# What Makes a Nanobody Fit Ribosomal Protein bS16?

The target is small ribosomal subunit protein bS16 from Bacteria.

Target sequence: MSVKIRLARRGKKNAPFYHIVVSDERQPRDSSFVELVGTYDVSSKEKRVVADKERIAYWLSKGAKPTETVSKLIKNI

Starting nanobody, numbered sequentially along the chain: QVQLQESGGGLVQAGGSLRLSCAASGNLSSIKSMGWYRQAPGKEREFVAGILFDGYTKYADSVKGRFTISRDNAKNTVYLQMNSLKPEDTAVYYCAVNKSLNPDREEAVDYWGQGTQVTVSS

A model of the two together, with the target as the first chain:
């Protein structure tokens, strides 16, 4: 099973907000994800990131591959 | 600490509706989601519905389309609107506050309500 840690777009067009999700590469079009591990509120001045560091570490240990954007977000928290 | 006060349970005929409420008080700063679980006699407790701090909702497949979870942030109160009730929905319903962004992760539930009985007669 190939899993990624990626952003999933939530929120409105003028107020972007993302979930950080673990997903299975085999079915990206269904928007199904295995686990929600964070949020990223781009619309706030703080660009607030909420991350479940324990769950992210678990999935990385199981070989999940974060996208480049996610990698930068979780390093800065 | 957190206190949870459930209300709205009762006896209803199949096809009917009930609305459960859960008012939360105390220190909620670490809570990421709130929701409802249920336990029928002789069965394990199961997730029903949950709502995150950002308004994202999640439902068990068995209730999707019939139940709606919502939240009044000003009152720190979560509601479960239960429509088209079936006898198999009969259970004790528990409000839960959860440290996880995934409200269906029972192991991350921090506080439980005392439960409110819902009985659906055929």
């Amino acid at each position: 099973m190939s899993v990624k840690i990626r952003l999933a777009r939530r929120g409105k067009k003028n107020a972007p907000f993302y979930h950080i999700v673990v997903s299975d590469e085999r079915q990206p079009r269904d928007s199904s994800f295995v686990e929600l591990v964070g949020t990223y509120d781009v619309s706030s001045k703080e660009k607030r990131v909420v991350a479940d560091k324990e769950r992210i570490a678990y999935w990385l240990s199981k070989g999940a591959k974060p996208t480049e954007t996610v990698s930068k977000l979780i390093k800065n928290i | 600490q957190v206190q949870l006060q459930e209300s709205g349970g009762g006896l209803v005929q199949a096809g009917g509706s009930l609305r459960l409420s859960c008012a939360a008080s105390g220190n909620l700063s670490s809570i990421k989601s709130m929701g409802w679980y249920r336990q029928a006699p002789g069965k394990e407790r199961e997730f029903v519905a949950g709502i995150l701090f950002d308004g994202y909702t999640k439902y068990a497949d068995s209730v999707k389309g019939r139940f709606t979870i919502s939240r009044d942030n000003a009152k720190n109160t979560v509601y479960l609107q239960m429509n088209s009730l079936k006898p198999e929905d009969t259970a004790v319903y528990y409000c839960a506050v959860n440290k996880s962004l995934n409200p269906d992760r029972e192991e991350a539930v921090d506080y439980w309500g005392q439960g409110t009985q819902v009985t659906v007669s055929s």

Every structure and every binding effect described here is computed, not measured, and may turn out to be wrong.

## 1. Position 53 in CDR2

What happens when histidine takes the place of Phe53, a CDR2 residue of the nanobody? Almost nothing: the mutant scores level with the starting design, which stays as the reference. In the starting model, Phe53 rests against the target's Thr39. Histidine keeps an aromatic ring but is smaller and more polar, and it makes no lasting contact with the target. Nearby, the binder's Tyr56 picks up a contact with the target's Leu36. That gain may offset the loss, which would fit a predicted effect close to zero.

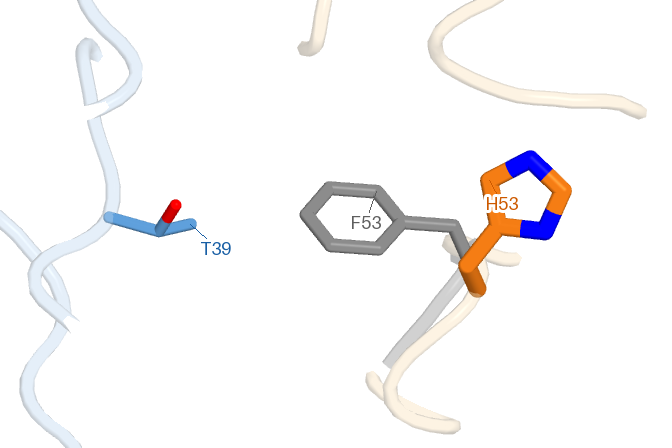
Close-up of histidine in place of Phe53, with the target's Thr39; the old side chain is gray, the new one orange and the target blue. Each close-up shows one of several predicted models, with close polar atoms joined by dashes; the discussion ignores those that don't recur across predictions.

## 2. Positions 102 and 105 in CDR3

Can CDR3 take methionine in place of Asn102 together with lysine in place of Arg105? By the score, this double mutant is inferior to the reference, which is kept. In the reference, the side chain of Asn102 hydrogen-bonds to the backbone of the target's Leu36 and also touches that residue. Arg105 lies along the target's Arg55, an awkward neighbor because both carry positive charge. The model gives no reliable placement for either new side chain, so the contacts cannot explain the decline. Nor can it be assigned to one substitution, since the two are made together.

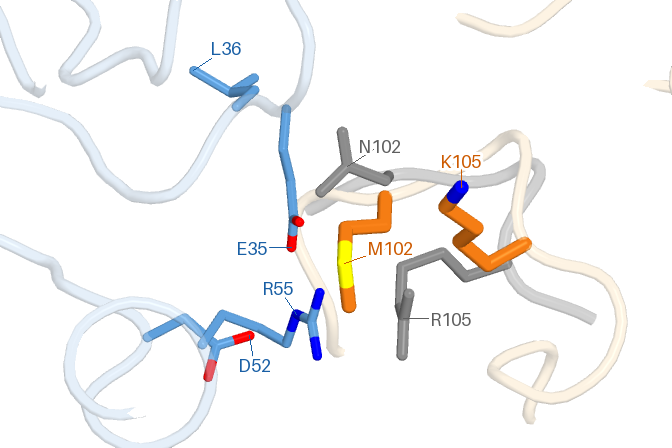
Close-up of methionine in place of Asn102 and lysine in place of Arg105, with the target's Glu35, Leu36, Asp52 and Arg55.

## 3. Position 101 in CDR3

Does tyrosine in place of Leu101 suit the middle of CDR3? The predicted effect is negative, and the reference is unchanged. Leu101 sits against Leu36 and Gly38 on one of the target's strands, a greasy side chain on a mostly nonpolar surface. Tyrosine is larger and carries a hydroxyl group. Its position in the model is too uncertain to say what it touches, but a polar group arriving at a nonpolar spot is one plausible reason for the lower score.

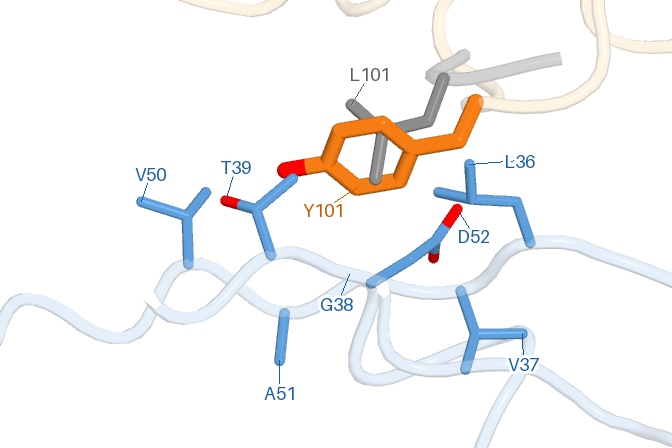
Close-up of tyrosine in place of Leu101, with the target's Leu36, Val37, Gly38, Thr39, Val50, Ala51 and Asp52.

## 4. Positions 54 and 101

What if two loops change at once, with histidine in place of Asp54 in CDR2 and glutamine in place of Leu101 in CDR3? This mutant is far inferior by the score, so the reference stands. Asp54 begins with a hydrogen bond to the target's His19 and a contact with Phe17, while Leu101 covers Leu36 and Gly38. Neither replacement is placed with confidence. The pair removes a negative charge from one site and a nonpolar side chain from another, and either loss could matter. The trial cannot tell them apart.

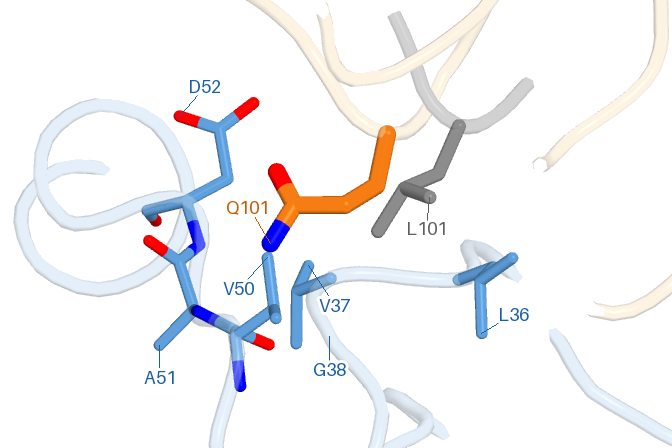
Close-up of glutamine in place of Leu101, with the target's Leu36, Val37, Gly38, Val50, Ala51 and Asp52.

## 5. Position 102 in CDR3

How does glutamate do in place of Asn102? Worse: the mutant falls below the reference by the score and is set aside. Asn102 is the residue whose side chain hydrogen-bonds to the backbone of the target's Leu36. Glutamate is longer and negatively charged, and the model does not settle on a position for it. The target's own Glu35 is the immediate neighbor of Leu36, so repulsion between like charges may contribute to the predicted loss.

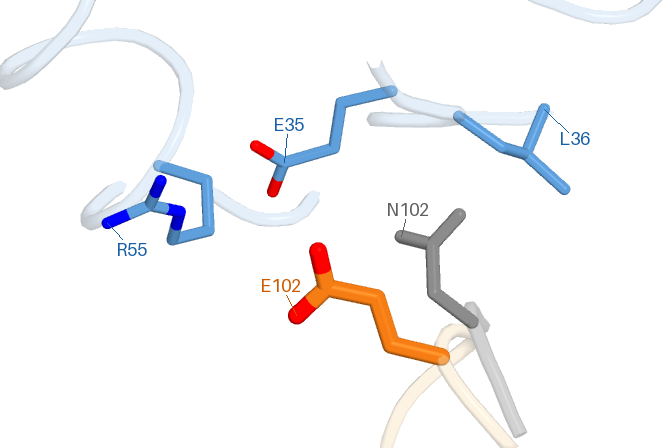
Close-up of glutamate in place of Asn102, laid onto the earlier design's pose, with the target's Glu35, Leu36 and Arg55.

## 6. Positions 98 and 101 in CDR3

What do serine in place of Asn98 and phenylalanine in place of Leu101 do together? The mutant is superior by the score and becomes the new reference, carrying both substitutions. Position 98 has no lasting contact with the target before or after. At position 101 the change is broad: leucine touches Leu36 and Gly38, whereas phenylalanine reaches Leu36, Val37, Gly38, Thr39, Val50 and Asp52. The larger nonpolar ring probably covers more of the surface, which makes it the likelier source of the gain. Still, the substitutions are not tested separately.

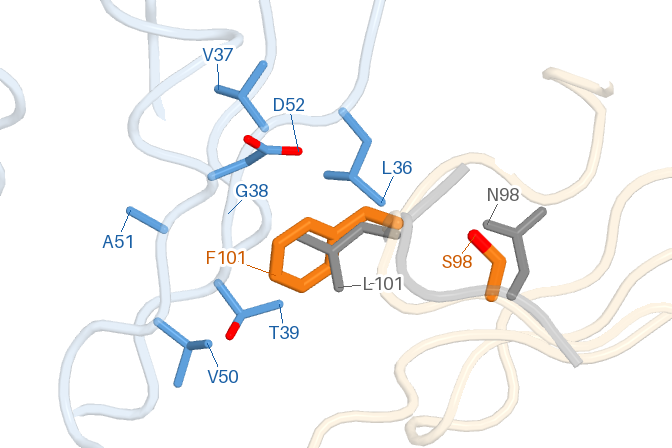
Close-up of phenylalanine in place of Leu101 and serine in place of Asn98, with the target's Leu36, Val37, Gly38, Thr39, Val50, Ala51 and Asp52.

## 7. Position 101 in CDR3

With phenylalanine now at position 101, is there room for one more hydroxyl, as tyrosine in place of Phe101? The predicted effect is strongly negative, and the reference keeps its phenylalanine. Phe101 spreads over residues from two target stretches, Leu36 to Thr39 and Val50 to Asp52. Tyrosine differs only by its hydroxyl group, yet the model no longer places the side chain with confidence. The plain inference is that this largely nonpolar site tolerates the added polar group poorly, in line with the earlier tyrosine mutant.

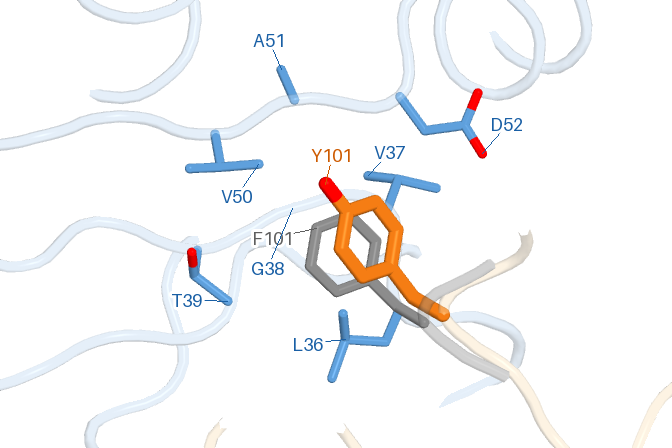
Close-up of tyrosine in place of Phe101, with the target's Leu36, Val37, Gly38, Thr39, Val50, Ala51 and Asp52.

## 8. Position 54 in CDR2

Does Asp54 need its charge, or will glutamine in place of Asp54 serve? By the score the glutamine mutant is inferior, and the reference does not change. Asp54 hydrogen-bonds to the target's His19 and touches Phe17. Glutamine can also form hydrogen bonds, but it is longer and neutral, and its modelled position is unclear. A negative charge may suit the neighborhood of a histidine better than a neutral side chain does. Here the substitution stands alone, so the predicted loss belongs to it.

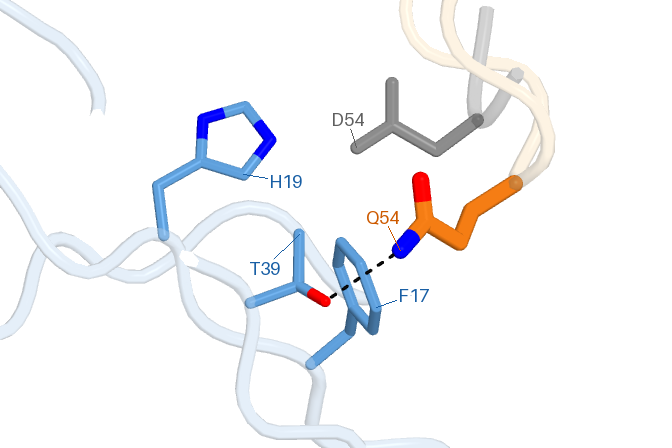
Close-up of glutamine in place of Asp54, with the target's Phe17, His19 and Thr39.

## 9. Position 102 in CDR3

What does methionine in place of Asn102 do when it is the only change? The predicted effect is positive, and this mutant becomes the reference. Asn102 gives up its hydrogen bond to the backbone of Leu36, but methionine rests against both Glu35 and Leu36 of the target. Elsewhere, the binder's Lys32 in CDR1 gains a contact with Val50. Methionine's longer, nonpolar side chain may simply suit Leu36 better. The same substitution appears in an inferior double mutant above, but there it comes with lysine at position 105 and without Phe101.

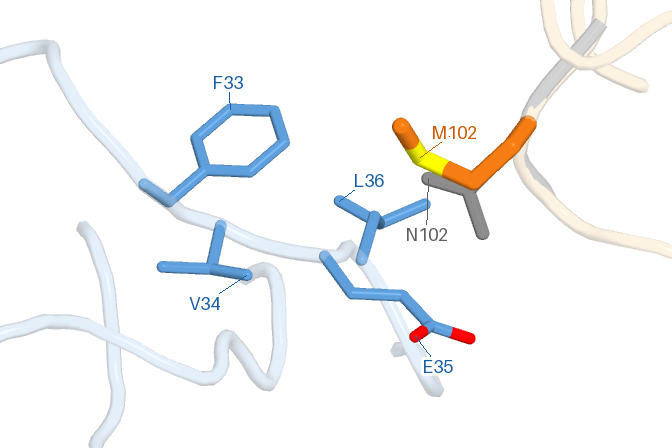
Close-up of methionine in place of Asn102, with the target's Phe33, Val34, Glu35 and Leu36.

## 10. Positions 101 and 102 in CDR3

How much depends on bulk here, if glycine replaces Phe101 and valine replaces Met102? The double mutant is far inferior by the score, and the reference is retained. Phe101 covers a run of target residues from Leu36 to Thr39 and from Val50 to Asp52, while Met102 sits on Glu35 and Leu36. Both replacements are smaller, and neither has a trustworthy position in the model. Glycine has no side chain with which to cover the surface, a likely part of the loss, though valine's share remains unknown.

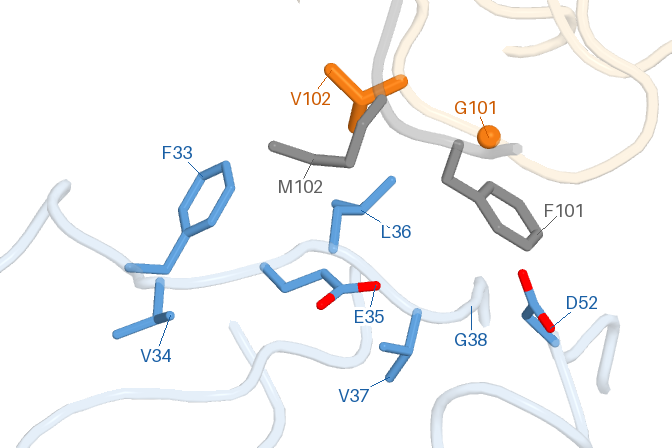
Close-up of glycine in place of Phe101 and valine in place of Met102, laid onto the earlier design's pose, with the target's Phe33, Val34, Glu35, Leu36, Val37, Gly38 and Asp52.

## 11. Position 105 in CDR3

Is one positive side chain as good as another, with lysine in place of Arg105? Not in this design: the predicted effect is strongly negative, and arginine stays in the reference. Arg105 now forms a salt bridge with the target's Glu35, even though the positively charged Arg55 is close by. Lysine has the same charge, but in this model it makes no lasting contact with the target. Losing the salt bridge is the simplest explanation for the drop.

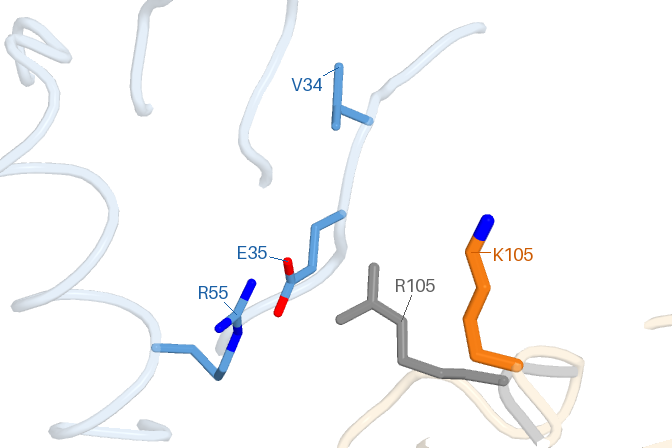
Close-up of lysine in place of Arg105, with the target's Val34, Glu35 and Arg55.

## 12. Position 32 in CDR1

What if the CDR1 contact becomes aromatic, with tryptophan in place of Lys32? The mutant is superior by the score and is carried forward as the reference. Lys32 and tryptophan both rest against the target's Val50, so the list of contacts at this position is the same before and after. What differs is the chemistry: a large, mostly nonpolar ring system is likely to be a better partner for valine than a charged lysine.

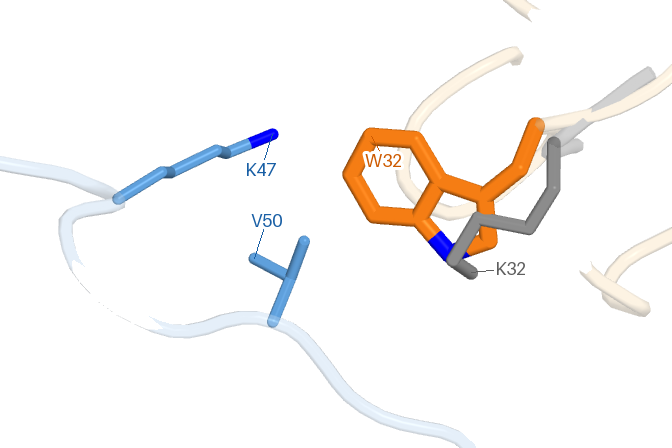
Close-up of tryptophan in place of Lys32, with the target's Lys47 and Val50.

## 13. Positions 100 and 101 in CDR3

Could two neighboring leucines do the job, one in place of Ser100 and one in place of Phe101? The score puts this mutant far below the reference, which remains in place. Ser100 makes only a marginal contact with the target's Asp52, while Phe101 has the broad contact described above. The model is unsure where either leucine goes. Giving up the aromatic ring at position 101 may account for part of the loss, but the added leucine at position 100 could also be harmful.

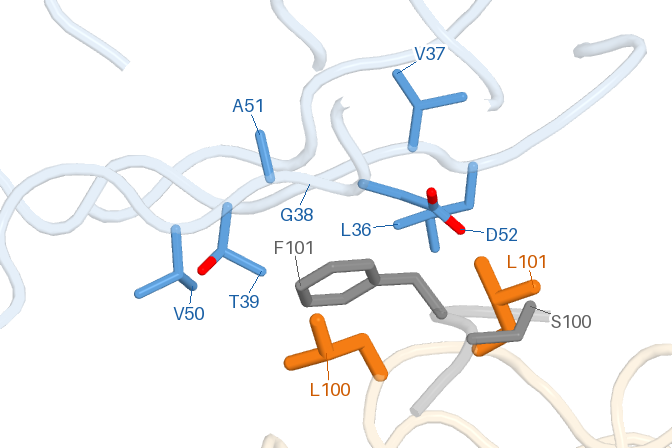
Close-up of leucine in place of Phe101 and leucine in place of Ser100, laid onto the earlier design's pose, with the target's Leu36, Val37, Gly38, Thr39, Val50, Ala51 and Asp52.

## 14. Positions 101 and 102 in CDR3

What if both positions return to their original residues, with leucine in place of Phe101 and asparagine in place of Met102? The predicted effect is strongly negative, and the reference holds. This time the contacts are clear. Leu101 keeps Leu36, Val37 and Gly38 but no longer reaches Thr39, Val50, Ala51 or Asp52. Asn102 regains its hydrogen bond to the backbone of Leu36 but loses Phe33 and Glu35. Trp32 and Phe53 each gain a contact, with Asp52 and Val50 respectively, yet Arg105 loses its salt bridge with Glu35. The reduced nonpolar coverage probably outweighs the recovered hydrogen bond.

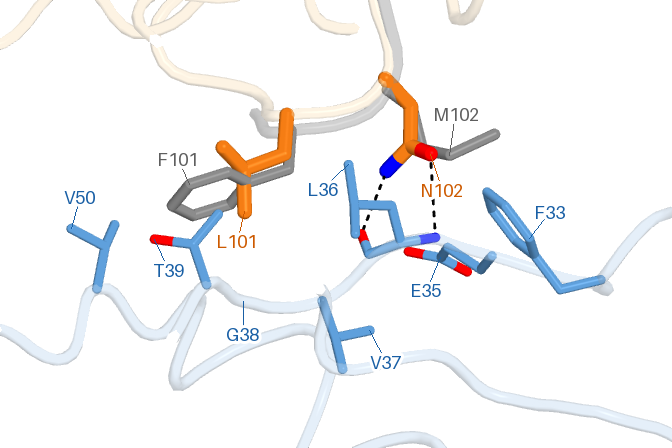
Close-up of leucine in place of Phe101 and asparagine in place of Met102, with the target's Phe33, Glu35, Leu36, Val37, Gly38, Thr39 and Val50.

## 15. Positions 53 and 105

How does lysine in place of Arg105 behave when it comes with tyrosine in place of Phe53? The pair is superior by the score, and both substitutions enter the reference. Phe53 touches only Thr39, whereas Tyr53 hydrogen-bonds to Thr39 and also reaches Val50. Lys105 keeps the salt bridge with Glu35, unlike in the earlier lysine mutant, and still sits near Arg55. Tyrosine's mix of ring and hydroxyl may suit a threonine beside a valine, but the trial does not show which substitution brings the gain.

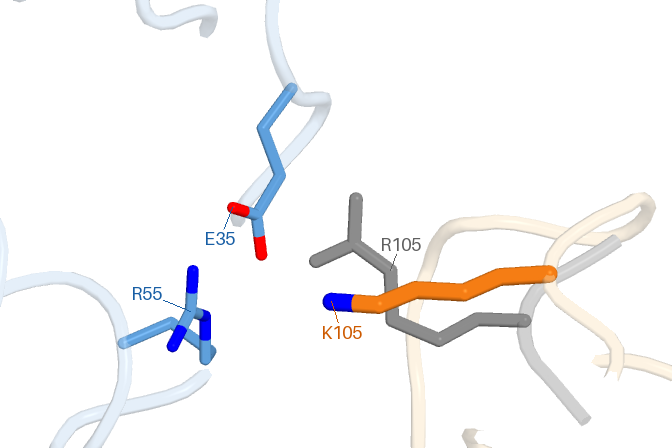
Close-up of lysine in place of Arg105, with the target's Glu35 and Arg55.

## 16. Position 52 in CDR2

Can CDR2 carry another positive charge, as arginine in place of Leu52? The predicted effect is strongly negative, and the reference keeps its leucine. Leu52 rests against the target's Leu36, one nonpolar side chain on another. Arginine is longer and charged, and the model offers no dependable position for it. A charge probably makes a poor match for Leu36.

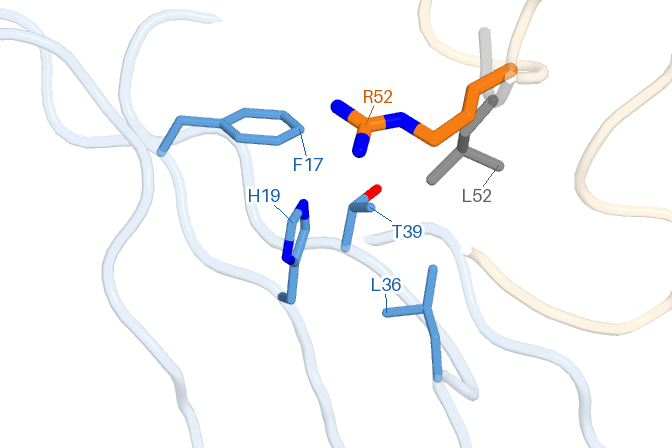
Close-up of arginine in place of Leu52, with the target's Phe17, His19, Leu36 and Thr39.

## The best design

The overall best is the mutant with tyrosine at position 53 and lysine at 105. It also carries tryptophan at 32, serine at 98, phenylalanine at 101 and methionine at 102. By the score it is far superior to the starting design.

Best design: QVQLQESGGGLVQAGGSLRLSCAASGNLSSIWSMGWYRQAPGKEREFVAGILYDGYTKYADSVKGRFTISRDNAKNTVYLQMNSLKPEDTAVYYCAVSKSFMPDKEEAVDYWGQGTQVTVSS

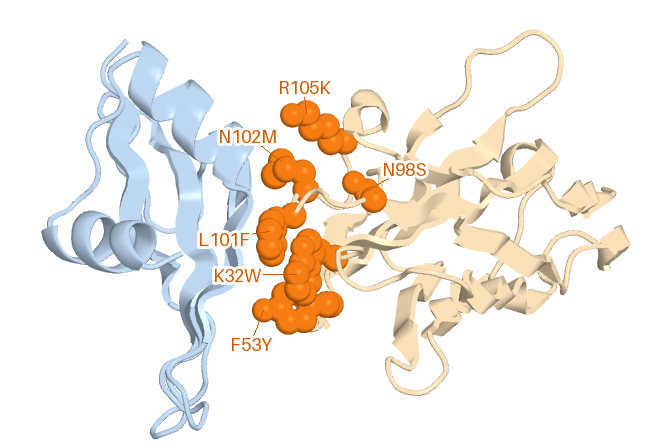
The whole final complex, with the target in pale blue, the binder in pale orange and the side chains that differ from the start as orange spheres.

## What this target wants from a binder

The predictions favor a nonpolar center with polar contacts around it. Position 101 matters most clearly: it calls for phenylalanine, which spreads over the target from Leu36 to Thr39 and from Val50 to Asp52. Tyrosine fails there twice on its own. Glycine, glutamine and a return to leucine also score poorly, but only alongside other substitutions.

Around that center, position 102 favors methionine over asparagine once Phe101 is present, and glutamate is best avoided. Position 52 should stay nonpolar against Leu36, since arginine is predicted to be costly. Position 32 favors tryptophan against Val50.

The polar contacts are more specific. Position 54 favors aspartate, facing His19 and Phe17, over glutamine. Position 105 needs a positive side chain that actually reaches Glu35. Lysine manages this in the best design but not in an earlier one, so its value depends on context. At position 53, histidine changes little, and tyrosine looks promising beside Thr39 and Val50, although it is tested only together with Lys105.

In short, the predictions favor broad nonpolar cover over Leu36 and Val50, a negative charge near His19 and a positive one at Glu35. They advise against placing charges or stray hydroxyls in the nonpolar center.